Engineer: The target is Meteorin-like protein from Boreoeutheria, possibly just one domain of it. Its site combines helical surface with a loop near the end of the chain, and the binder is a 92-residue minibinder.

Target sequence: MKATLNWAGVGDALQTSSAPCCPCSDAEVLLAVCTSDFVVRGSIQNVTHAPEQQESTIHLHVSRLYRQKSRVFRPAPEGGGWRGRVATLLECGVRPGRGEFLFTGHMHFGEARLGCAPRFKDFQRMYRDAEERGLNPCEMGTE

Starting binder: SQMIKFIKEMLPMLYKLYAYAKAGKTKEAEEVNKKLRAKKKKDLAEHLKAGLKGDLAIRLEAALLFPPNSAKSAKKMIRYLENLLKDAEAAQ

Here is the predicted structure of the unmutated complex.
Amino acid sequence: MKATLNWAGVGDALQTSSAPCCPCSDAEVLLAVCTSDFVVRGSIQNVTHAPEQQESTIHLHVSRLYRQKSRVFRPAPEGGGWRGRVATLLECGVRPGRGEFLFTGHMHFGEARLGCAPRFKDFQRMYRDAEERGLNPCEMGTE
Amino acid sequence: SQMIKFIKEMLPMLYKLYAYAKAGKTKEAEEVNKKLRAKKKKDLAEHLKAGLKGDLAIRLEAALLFPPNSAKSAKKMIRYLENLLKDAEAAQ
């Protein structure tokens, strides 16, 4: 998969490496699922940009809430899920896109910041394979 | 390598932890787990200081972050580390 093209709905914010905005590898996704302050399944409702802060805000509709340590996501007023916002770097060029993602990340000074966000179908396949092969270090606590 | 050393040192401690936990020897299991947590803390600091990148490094970091708390989780960590050791030795 090309590293710098088609950034829609994919973020890589919390690597200790020198390559922000790159898609997470399978090992990075597994670590993120295990360690993130929030882990949710959902879709992008909108992306708003704040160039002066070098940030983008991703407005999420959440269909499944696996974990949150803070009330980042609150029940949607219309029902049928949750809503919340996560921040990422403006330079990552996140755009609204079709489909669902797994969104992971950490809280920084009361703000939710995006980590890994693979497409949900890709995550499901990878996670199932990892469980079968003994490559998952933790229990996600799902469902 | 440093990664292989850390894994080879952890595995005997995990085998002992699993055996005690499975036998219901809770005090003995916690004693081993206390030593394992101390080792993991020290090893994690050295691992992060080395600044290694790539799949193997990320997988080791995860193992160093997650202490087992049951026979089931100890067994899962053993399998995880045995797979990681195999891959790390193959990469040498």
């Amino acid at each position: 998969m090309k590293a710098t093209l088609n950034w829609a709905g994919v973020g890589d914010a919390l690597q200790t490496s020198s390559a922000p905005c790159c898609p997470c590898s399978d090992a990075e996704v597994l670590l993120a699922v295990c360690t993130s302050d929030f882990v949710v399944r959902g879709s992008i409702q909108n992306v708003t940009h704040a160039p002066e802060q070098q940030e983008s805000t991703i407005h999420l509709h959440v269909s499944r809430l696996y974990r949150q340590k803070s009330r980042v996501f609150r029940p949607a007023p219309e029902g049928g899920g949750w809503r919340g916002r996560v921040a990422t770097l403006l330079e990552c060029g996140v755009r609204p896109g079709r489909g669902e993602f797994l969104f992971t990340g950490h809280m920084h000074f009361g703000e939710a910041r995006l980590g890994c966000a693979p497409r949900f179908k890709d995550f499901q396949r990878m996670y199932r394979d990892a469980e079968e092969r003994g490559l998952n270090p933790c229990e996600m606590g799902t469902e | 390598s440093q990664m292989i050393k850390f894994i080879k040192e952890m595995l005997p401690m995990l085998y002992k932890l699993y055996a005690y936990a499975k036998a219901g020897k809770t005090k003995e299991a916690e004693e081993v787990n206390k030593k394992l947590r101390a080792k993991k803390k020290k090893d994690l600091a050295e691992h992060l200081k080395a600044g290694l990148k790539g799949d193997l490094a990320i997988r080791l970091e995860a193992a160093l972050l997650f202490p087992p708390n049951s026979a089931k989780s100890a067994k899962k960590m053993i399998r995880y580390l045995e797979n990681l050791l195999k891959d790390a030795e193959a990469a040498q």

How do they meet?

Analyst: The structures and all effects on binding come from a model's predictions of the interface, not from measurements. Binder helix 3 lies against target Ala27, Glu28 and Leu31, while helix 4 follows the target from Glu131 to Cys138. Each variant is compared with the parent, the best binder so far.

Engineer: What does mutating binder lysine 72 to glutamine do?

Analyst: It scores below the parent. Lys72, on helix 4, only grazes target Glu139, and the variant cannot be placed reliably. Losing an attraction between opposite charges may matter, though so light a contact is thin evidence.

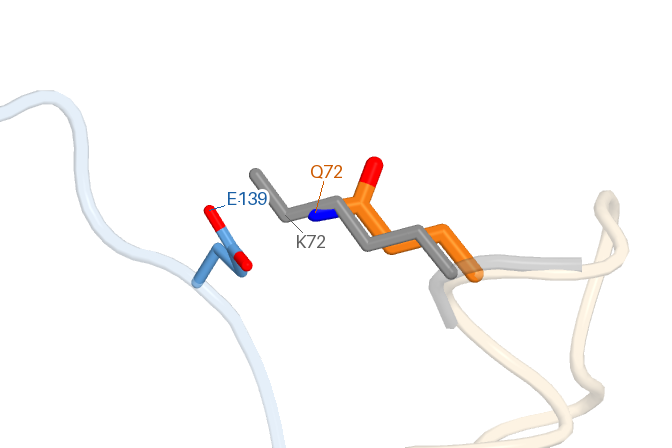
Lysine 72 to glutamine beside target Glu139, with the old side chain gray, the new one orange and target residues blue. The close-ups each come from a single predicted structure, whose polar contacts are dashed; a bond that most other predictions lack is treated as absent in the text.

Engineer: And asparagine 83 to arginine?

Analyst: The predicted effect is strongly negative. Asn83, on helix 4, hydrogen-bonds to the backbone of target Arg133 and Gly134. With arginine there is no dependable pose, perhaps because a long, charged side chain fits poorly there.

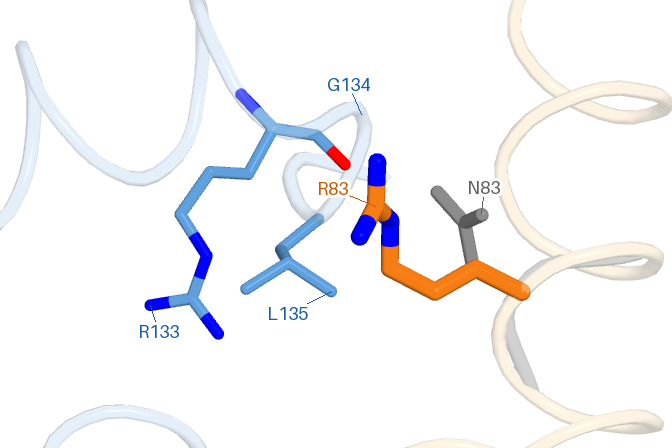
Asparagine 83 to arginine, overlaid on the parent's pose, near target Arg133, Gly134 and Leu135.

Engineer: What about lysine 76 to arginine?

Analyst: That is expected to enhance affinity greatly, and the variant becomes the parent. Lys76, on helix 4, forms a salt bridge with target Glu131, rests against Asn136 and hydrogen-bonds to the Cys138 backbone. Arginine bridges target Glu131 and Glu139, bonds to the Asn136 backbone and lies against Pro137 and Cys138. Its broad guanidinium group can donate hydrogen bonds in several directions, which probably suits this acid-flanked loop.

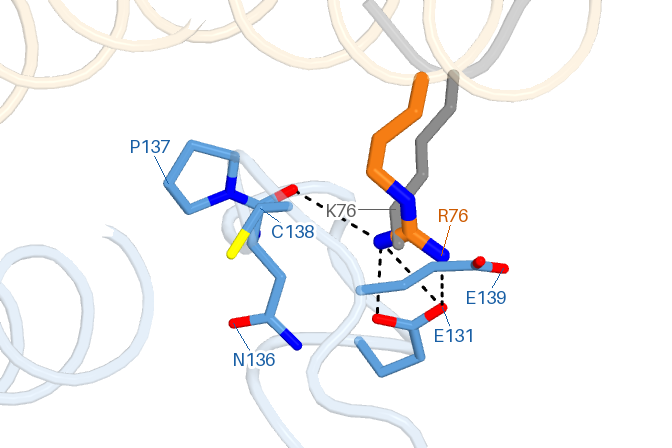
Lysine 76 to arginine among target Glu131 and Asn136 through Glu139.

Engineer: How does leucine 48 to valine fare?

Analyst: It scores level with the parent and is not kept. Neither side chain at this helix 2 position makes lasting contact with the target.

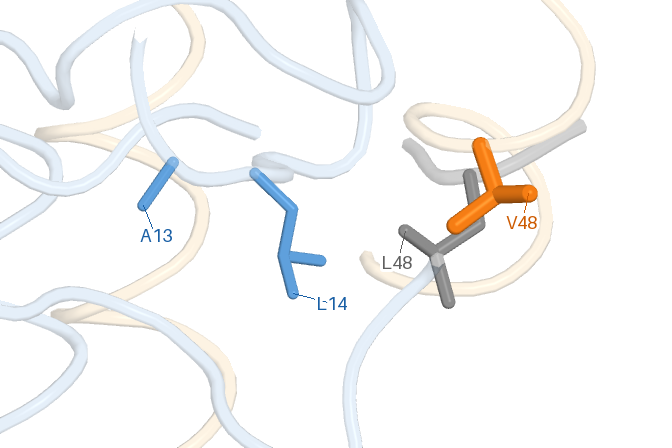
Leucine 48 to valine, with target Ala13 and Leu14.

Engineer: And leucine 48 to isoleucine?

Analyst: The predicted effect is neutral again, so leucine stays. Isoleucine also finds no consistent partner on the target.

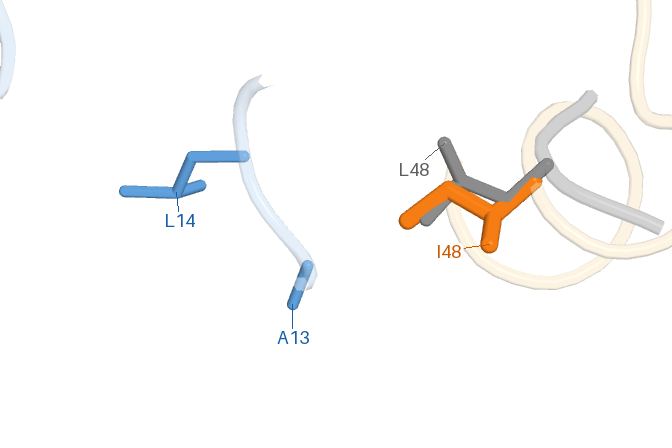
Leucine 48 to isoleucine, with target Ala13 and Leu14.

Engineer: Suppose leucine 48 to isoleucine comes with tyrosine 80 to valine.

Analyst: That pair underperforms badly in silico. Tyr80, on helix 4, lies across target Leu135, Asn136 and Pro137, and the variant has no trustworthy placement. Since the mutation at 48 is neutral alone, suspicion falls on losing the ring.

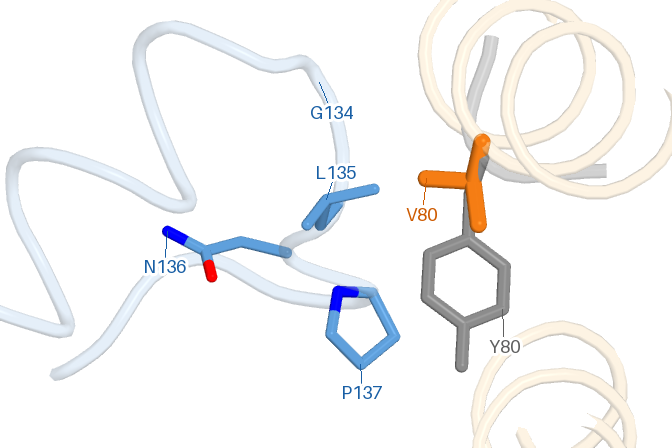
Tyrosine 80 to valine in the paired variant, with target Gly134 through Pro137.

Engineer: What about tyrosine 80 to valine alone?

Analyst: It too scores far below the parent, again without a reliable pose, so this mutation is enough to cause the drop. Short, branched valine presumably cannot cover the stretch of target loop that an aromatic ring spans.

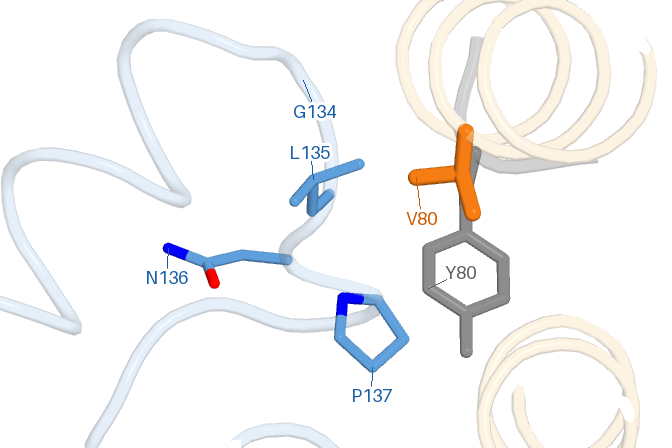
Tyrosine 80 to valine alone, with target Gly134 through Pro137.

Engineer: Take isoleucine 58 to valine with phenylalanine 66 to histidine.

Analyst: This variant outperforms the parent in silico, and both mutations carry forward. Val58, on helix 3, touches target Ala27, Glu28 and Leu31 as isoleucine does, and His66, in a binder loop, keeps phenylalanine's contact with target Cys138. Binder Ala62 now reaches target Leu31. The helix may settle more snugly, but neither mutation can be credited separately.

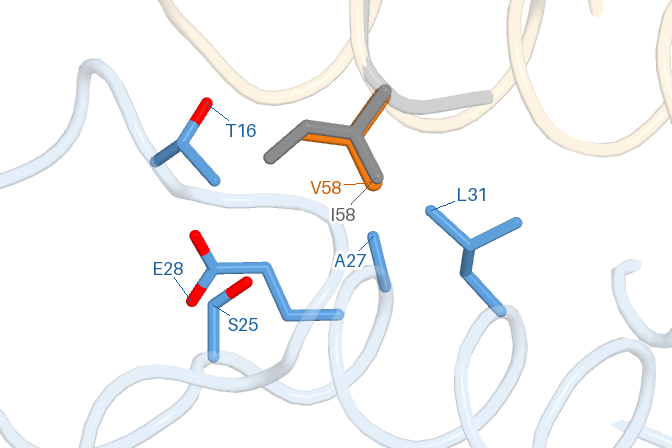
Isoleucine 58 to valine near target Ala27, Glu28 and Leu31.

Engineer: What follows from aspartate 55 to glutamate plus arginine 76 to asparagine?

Analyst: Together they are expected to reduce affinity sharply. Position 55, on helix 3, only brushes target Ala27 either way. Asn76 keeps the bond to the target's Asn136 backbone but gives up arginine's salt bridges and packing. Binder Arg79 gains a bond to the target's Glu131 backbone, while binder Glu61 and Leu65 lose hold of target Leu31 and Thr35. Losing arginine is the likelier cause, though it is not isolated here.

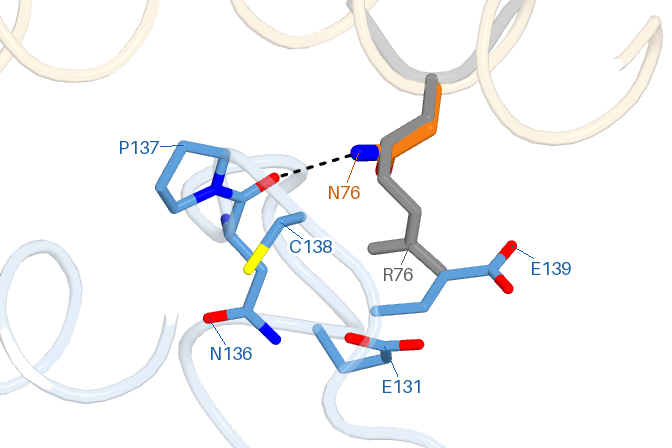
Arginine 76 to asparagine among target Glu131 and Asn136 through Glu139.

Engineer: And glutamate 61 to lysine?

Analyst: Predicted affinity is essentially unchanged, and the parent stays. Either residue leans from helix 3 onto target Leu31, suggesting that the contact uses the side chain's carbon stem regardless of charge.

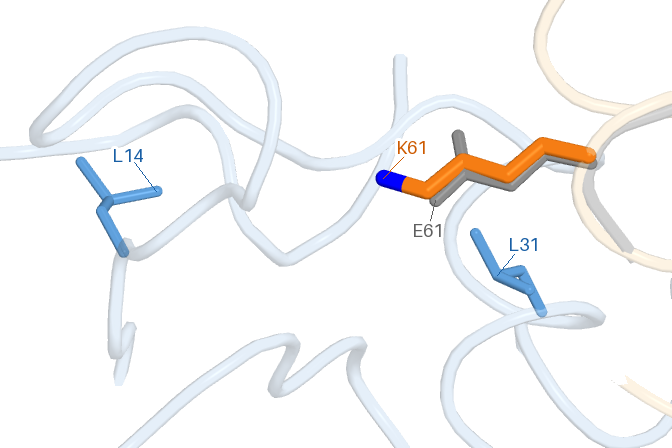
Glutamate 61 to lysine, with target Leu14 and Leu31.

Engineer: How about asparagine 83 to glycine?

Analyst: It scores far below the parent. The bonds to the backbone of target Arg133 and Gly134 disappear, and glycine offers no stable contact in exchange. Its flexibility might also weaken helix 4.

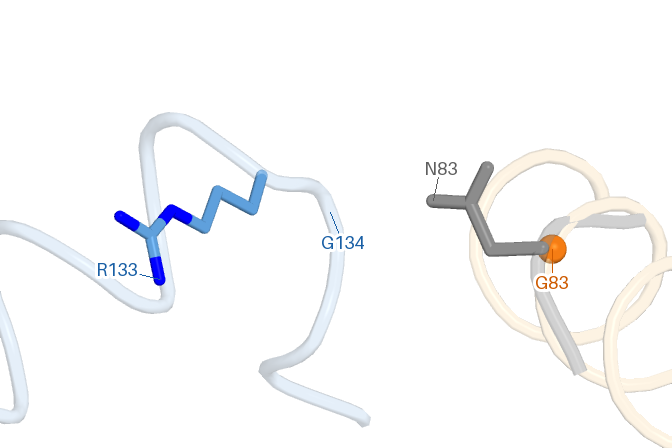
Asparagine 83 to glycine beside target Arg133 and Gly134.

Engineer: Consider lysine 53 to arginine with alanine 62 to threonine.

Analyst: The pair ties with the parent in silico and is not adopted. Binder loop residue 53 trades a faint touch on target Ser17 for one on Ser18. On helix 3, Thr62 adds target Cys34 to alanine's contacts with Leu31 and Pro137, but binder Glu61 leaves target Leu31. These changes may cancel.

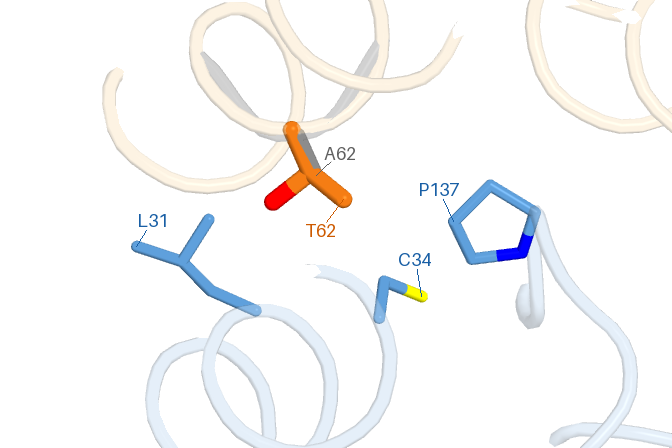
Alanine 62 to threonine near target Leu31, Cys34 and Pro137.

Engineer: What does histidine 66 to valine do?

Analyst: The predicted effect is positive, making this the new parent. Histidine rests on target Cys138, whereas valine sits against Cys34 and Pro137. A compact hydrophobic group seems to suit this nonpolar patch where the target's helix and loop meet.

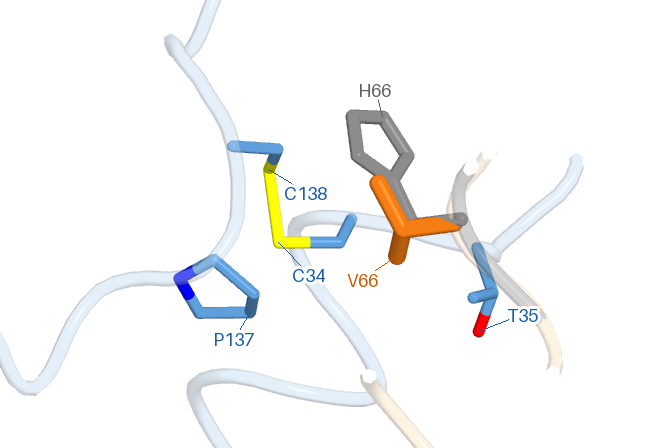
Histidine 66 to valine among target Cys34, Thr35, Pro137 and Cys138.

Engineer: And arginine 76 to phenylalanine?

Analyst: That is expected to reduce affinity greatly. The variant's placement is uncertain, but phenylalanine has no chemistry to reproduce arginine's salt bridges to target Glu131 and Glu139 or its hydrogen bond to Asn136. Bulk alone appears insufficient.

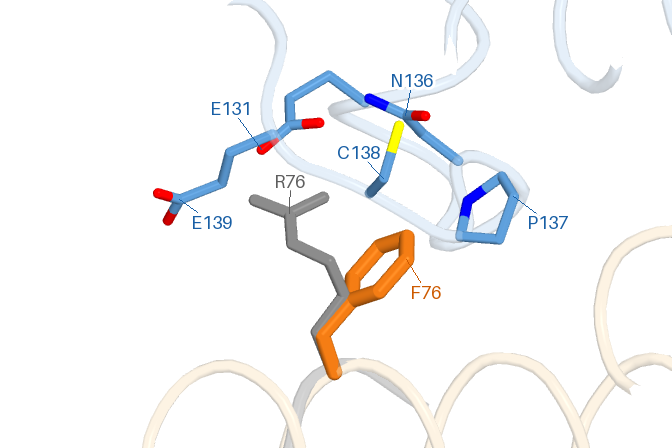
Arginine 76 to phenylalanine, overlaid on the parent's pose, with target Glu131 and Asn136 through Glu139.

Engineer: What about arginine 79 to glycine?

Analyst: It scores about the same as the parent, which is retained. Arg79, on helix 4, bonds to the backbone of target Glu132 and presses against Gly134, while glycine merely skims Gly134. Those contacts look useful but seem dispensable.

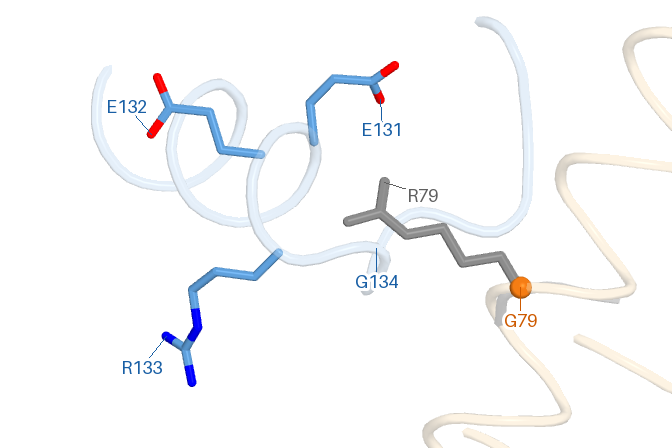
Arginine 79 to glycine beside target Glu131 through Gly134.

Engineer: How does asparagine 83 to leucine compare?

Analyst: The predicted effect is neutral, so asparagine stays. Leucine gives up the backbone bonds to target Arg133 and Gly134 but nestles against Leu135. Hydrophobic packing plausibly compensates, which glycine cannot offer and arginine may be too long and polar to manage.

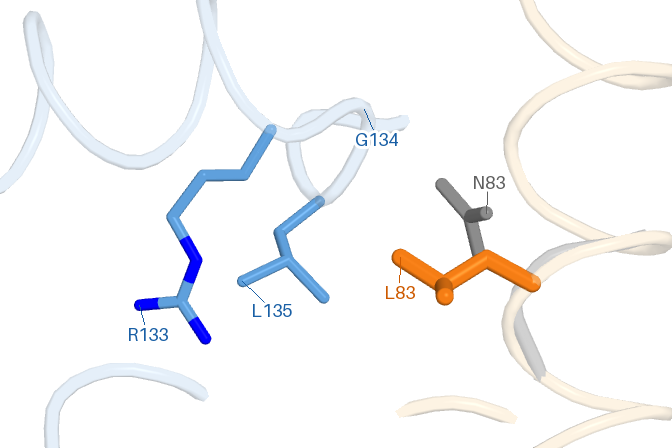
Asparagine 83 to leucine, with the parent overlaid on the new pose, near target Arg133, Gly134 and Leu135.

Engineer: Take arginine 76 to glutamine with arginine 79 to asparagine.

Analyst: The variant underperforms by a wide margin in silico. The pose shifts, and Gln76 retains the target's Asn136 backbone and Cys138 but loses the salt bridges and Pro137. Asn79 loses the bond to target Glu132 and hardly reaches Gly134. Since position 79 tolerates glycine, the change at 76 is the more probable cause, although the pair leaves that unproven.

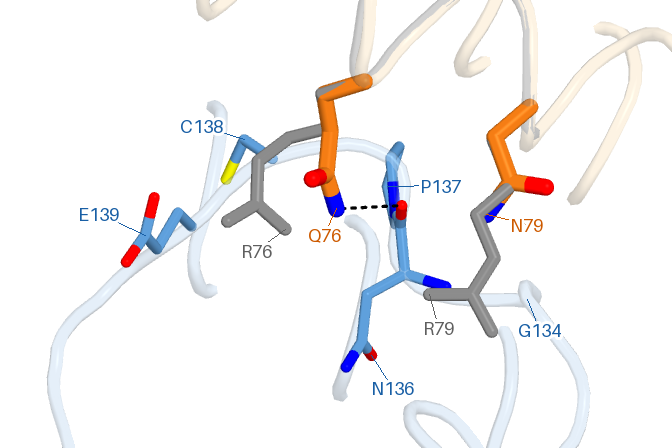
Arginine 76 to glutamine and arginine 79 to asparagine, with the parent overlaid on the new pose, near target Gly134 and Asn136 through Glu139.

Engineer: And alanine 62 to isoleucine?

Analyst: It scores below the parent. Alanine here touches target Leu31, and isoleucine adds Leu30, Cys34 and Pro137, yet binder Tyr80 loses contact with target Asn136. Threonine is tolerated in an earlier pair, so isoleucine may just exceed the available room and disturb neighboring packing.

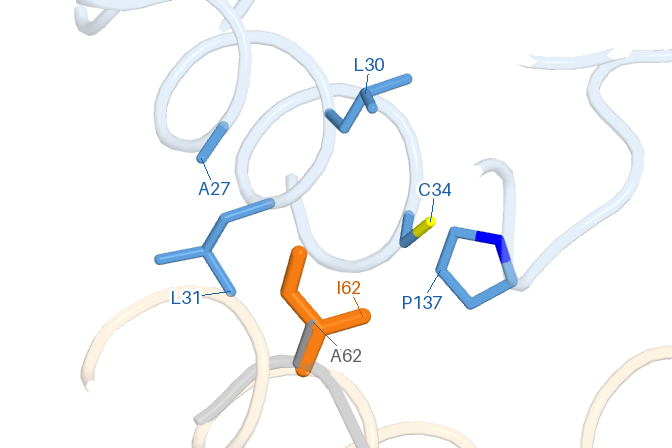
Alanine 62 to isoleucine among target Leu30, Leu31, Cys34 and Pro137.

Engineer: What about alanine 45 to glutamate with tyrosine 80 to phenylalanine?

Analyst: Little change in affinity is expected, and the parent stands. Position 45, on helix 2, has no persistent target contact in either form. Phe80 covers target Leu135, Asn136 and Pro137 just as tyrosine does, though binder Lys72 no longer rests against target Glu139. Set beside the valine result, this suggests the ring matters more than its hydroxyl.

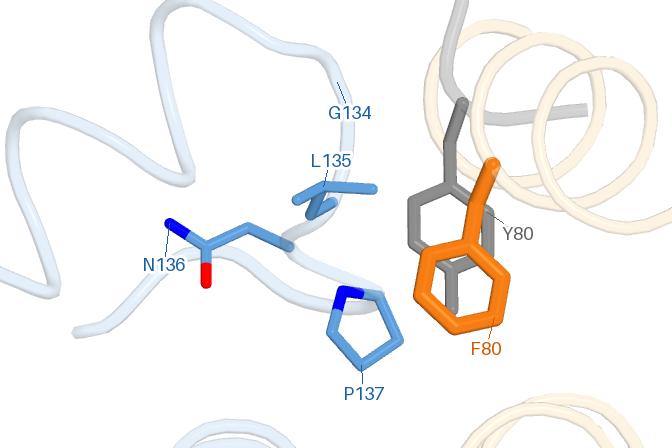
Tyrosine 80 to phenylalanine, with target Gly134 through Pro137.

Engineer: Which design ranks highest overall?

Analyst: The one combining isoleucine 58 to valine, phenylalanine 66 to valine by way of histidine, and lysine 76 to arginine. It scores far above the start, with a confidently predicted interface.

Its sequence: SQMIKFIKEMLPMLYKLYAYAKAGKTKEAEEVNKKLRAKKKKDLAEHLKAGLKGDLAVRLEAALLVPPNSAKSAKRMIRYLENLLKDAEAAQ

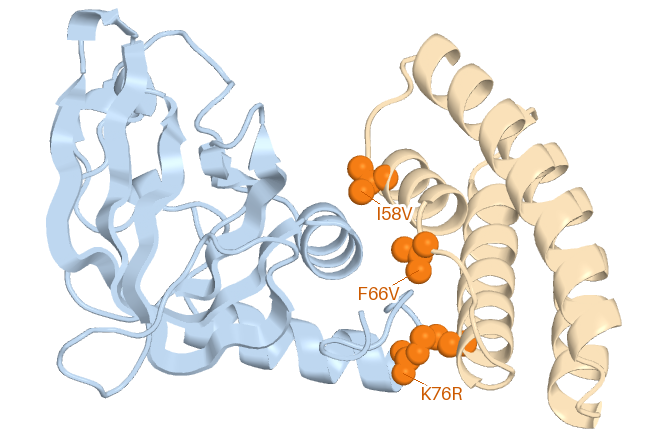
The whole final complex, with the target pale blue, the binder pale orange and side chains that differ from the start as orange spheres.

Engineer: So what does this target want from a binder?

Analyst: On helix 4, the predictions favor arginine at 76, linking target Glu131 and Glu139, and an aromatic ring at 80, covering target Leu135 through Pro137. At 83 they favor asparagine for backbone hydrogen bonds or leucine for packing. Facing the target helix around Leu31 and Cys34, they favor compact side chains: valine at 66, alanine at 62 and valine at 58, the last supported only as part of a pair. Lysine at 72, which forms a salt bridge with target Glu139 in the final design, is preferred to glutamine.

Binder positions 48, 61 and 79 tolerate the substitutions tried. The predictions argue against replacing Arg76 with a neutral residue, shrinking 80 to valine, putting glycine or arginine at 83, or enlarging 62 to isoleucine, even though it touches more of the target.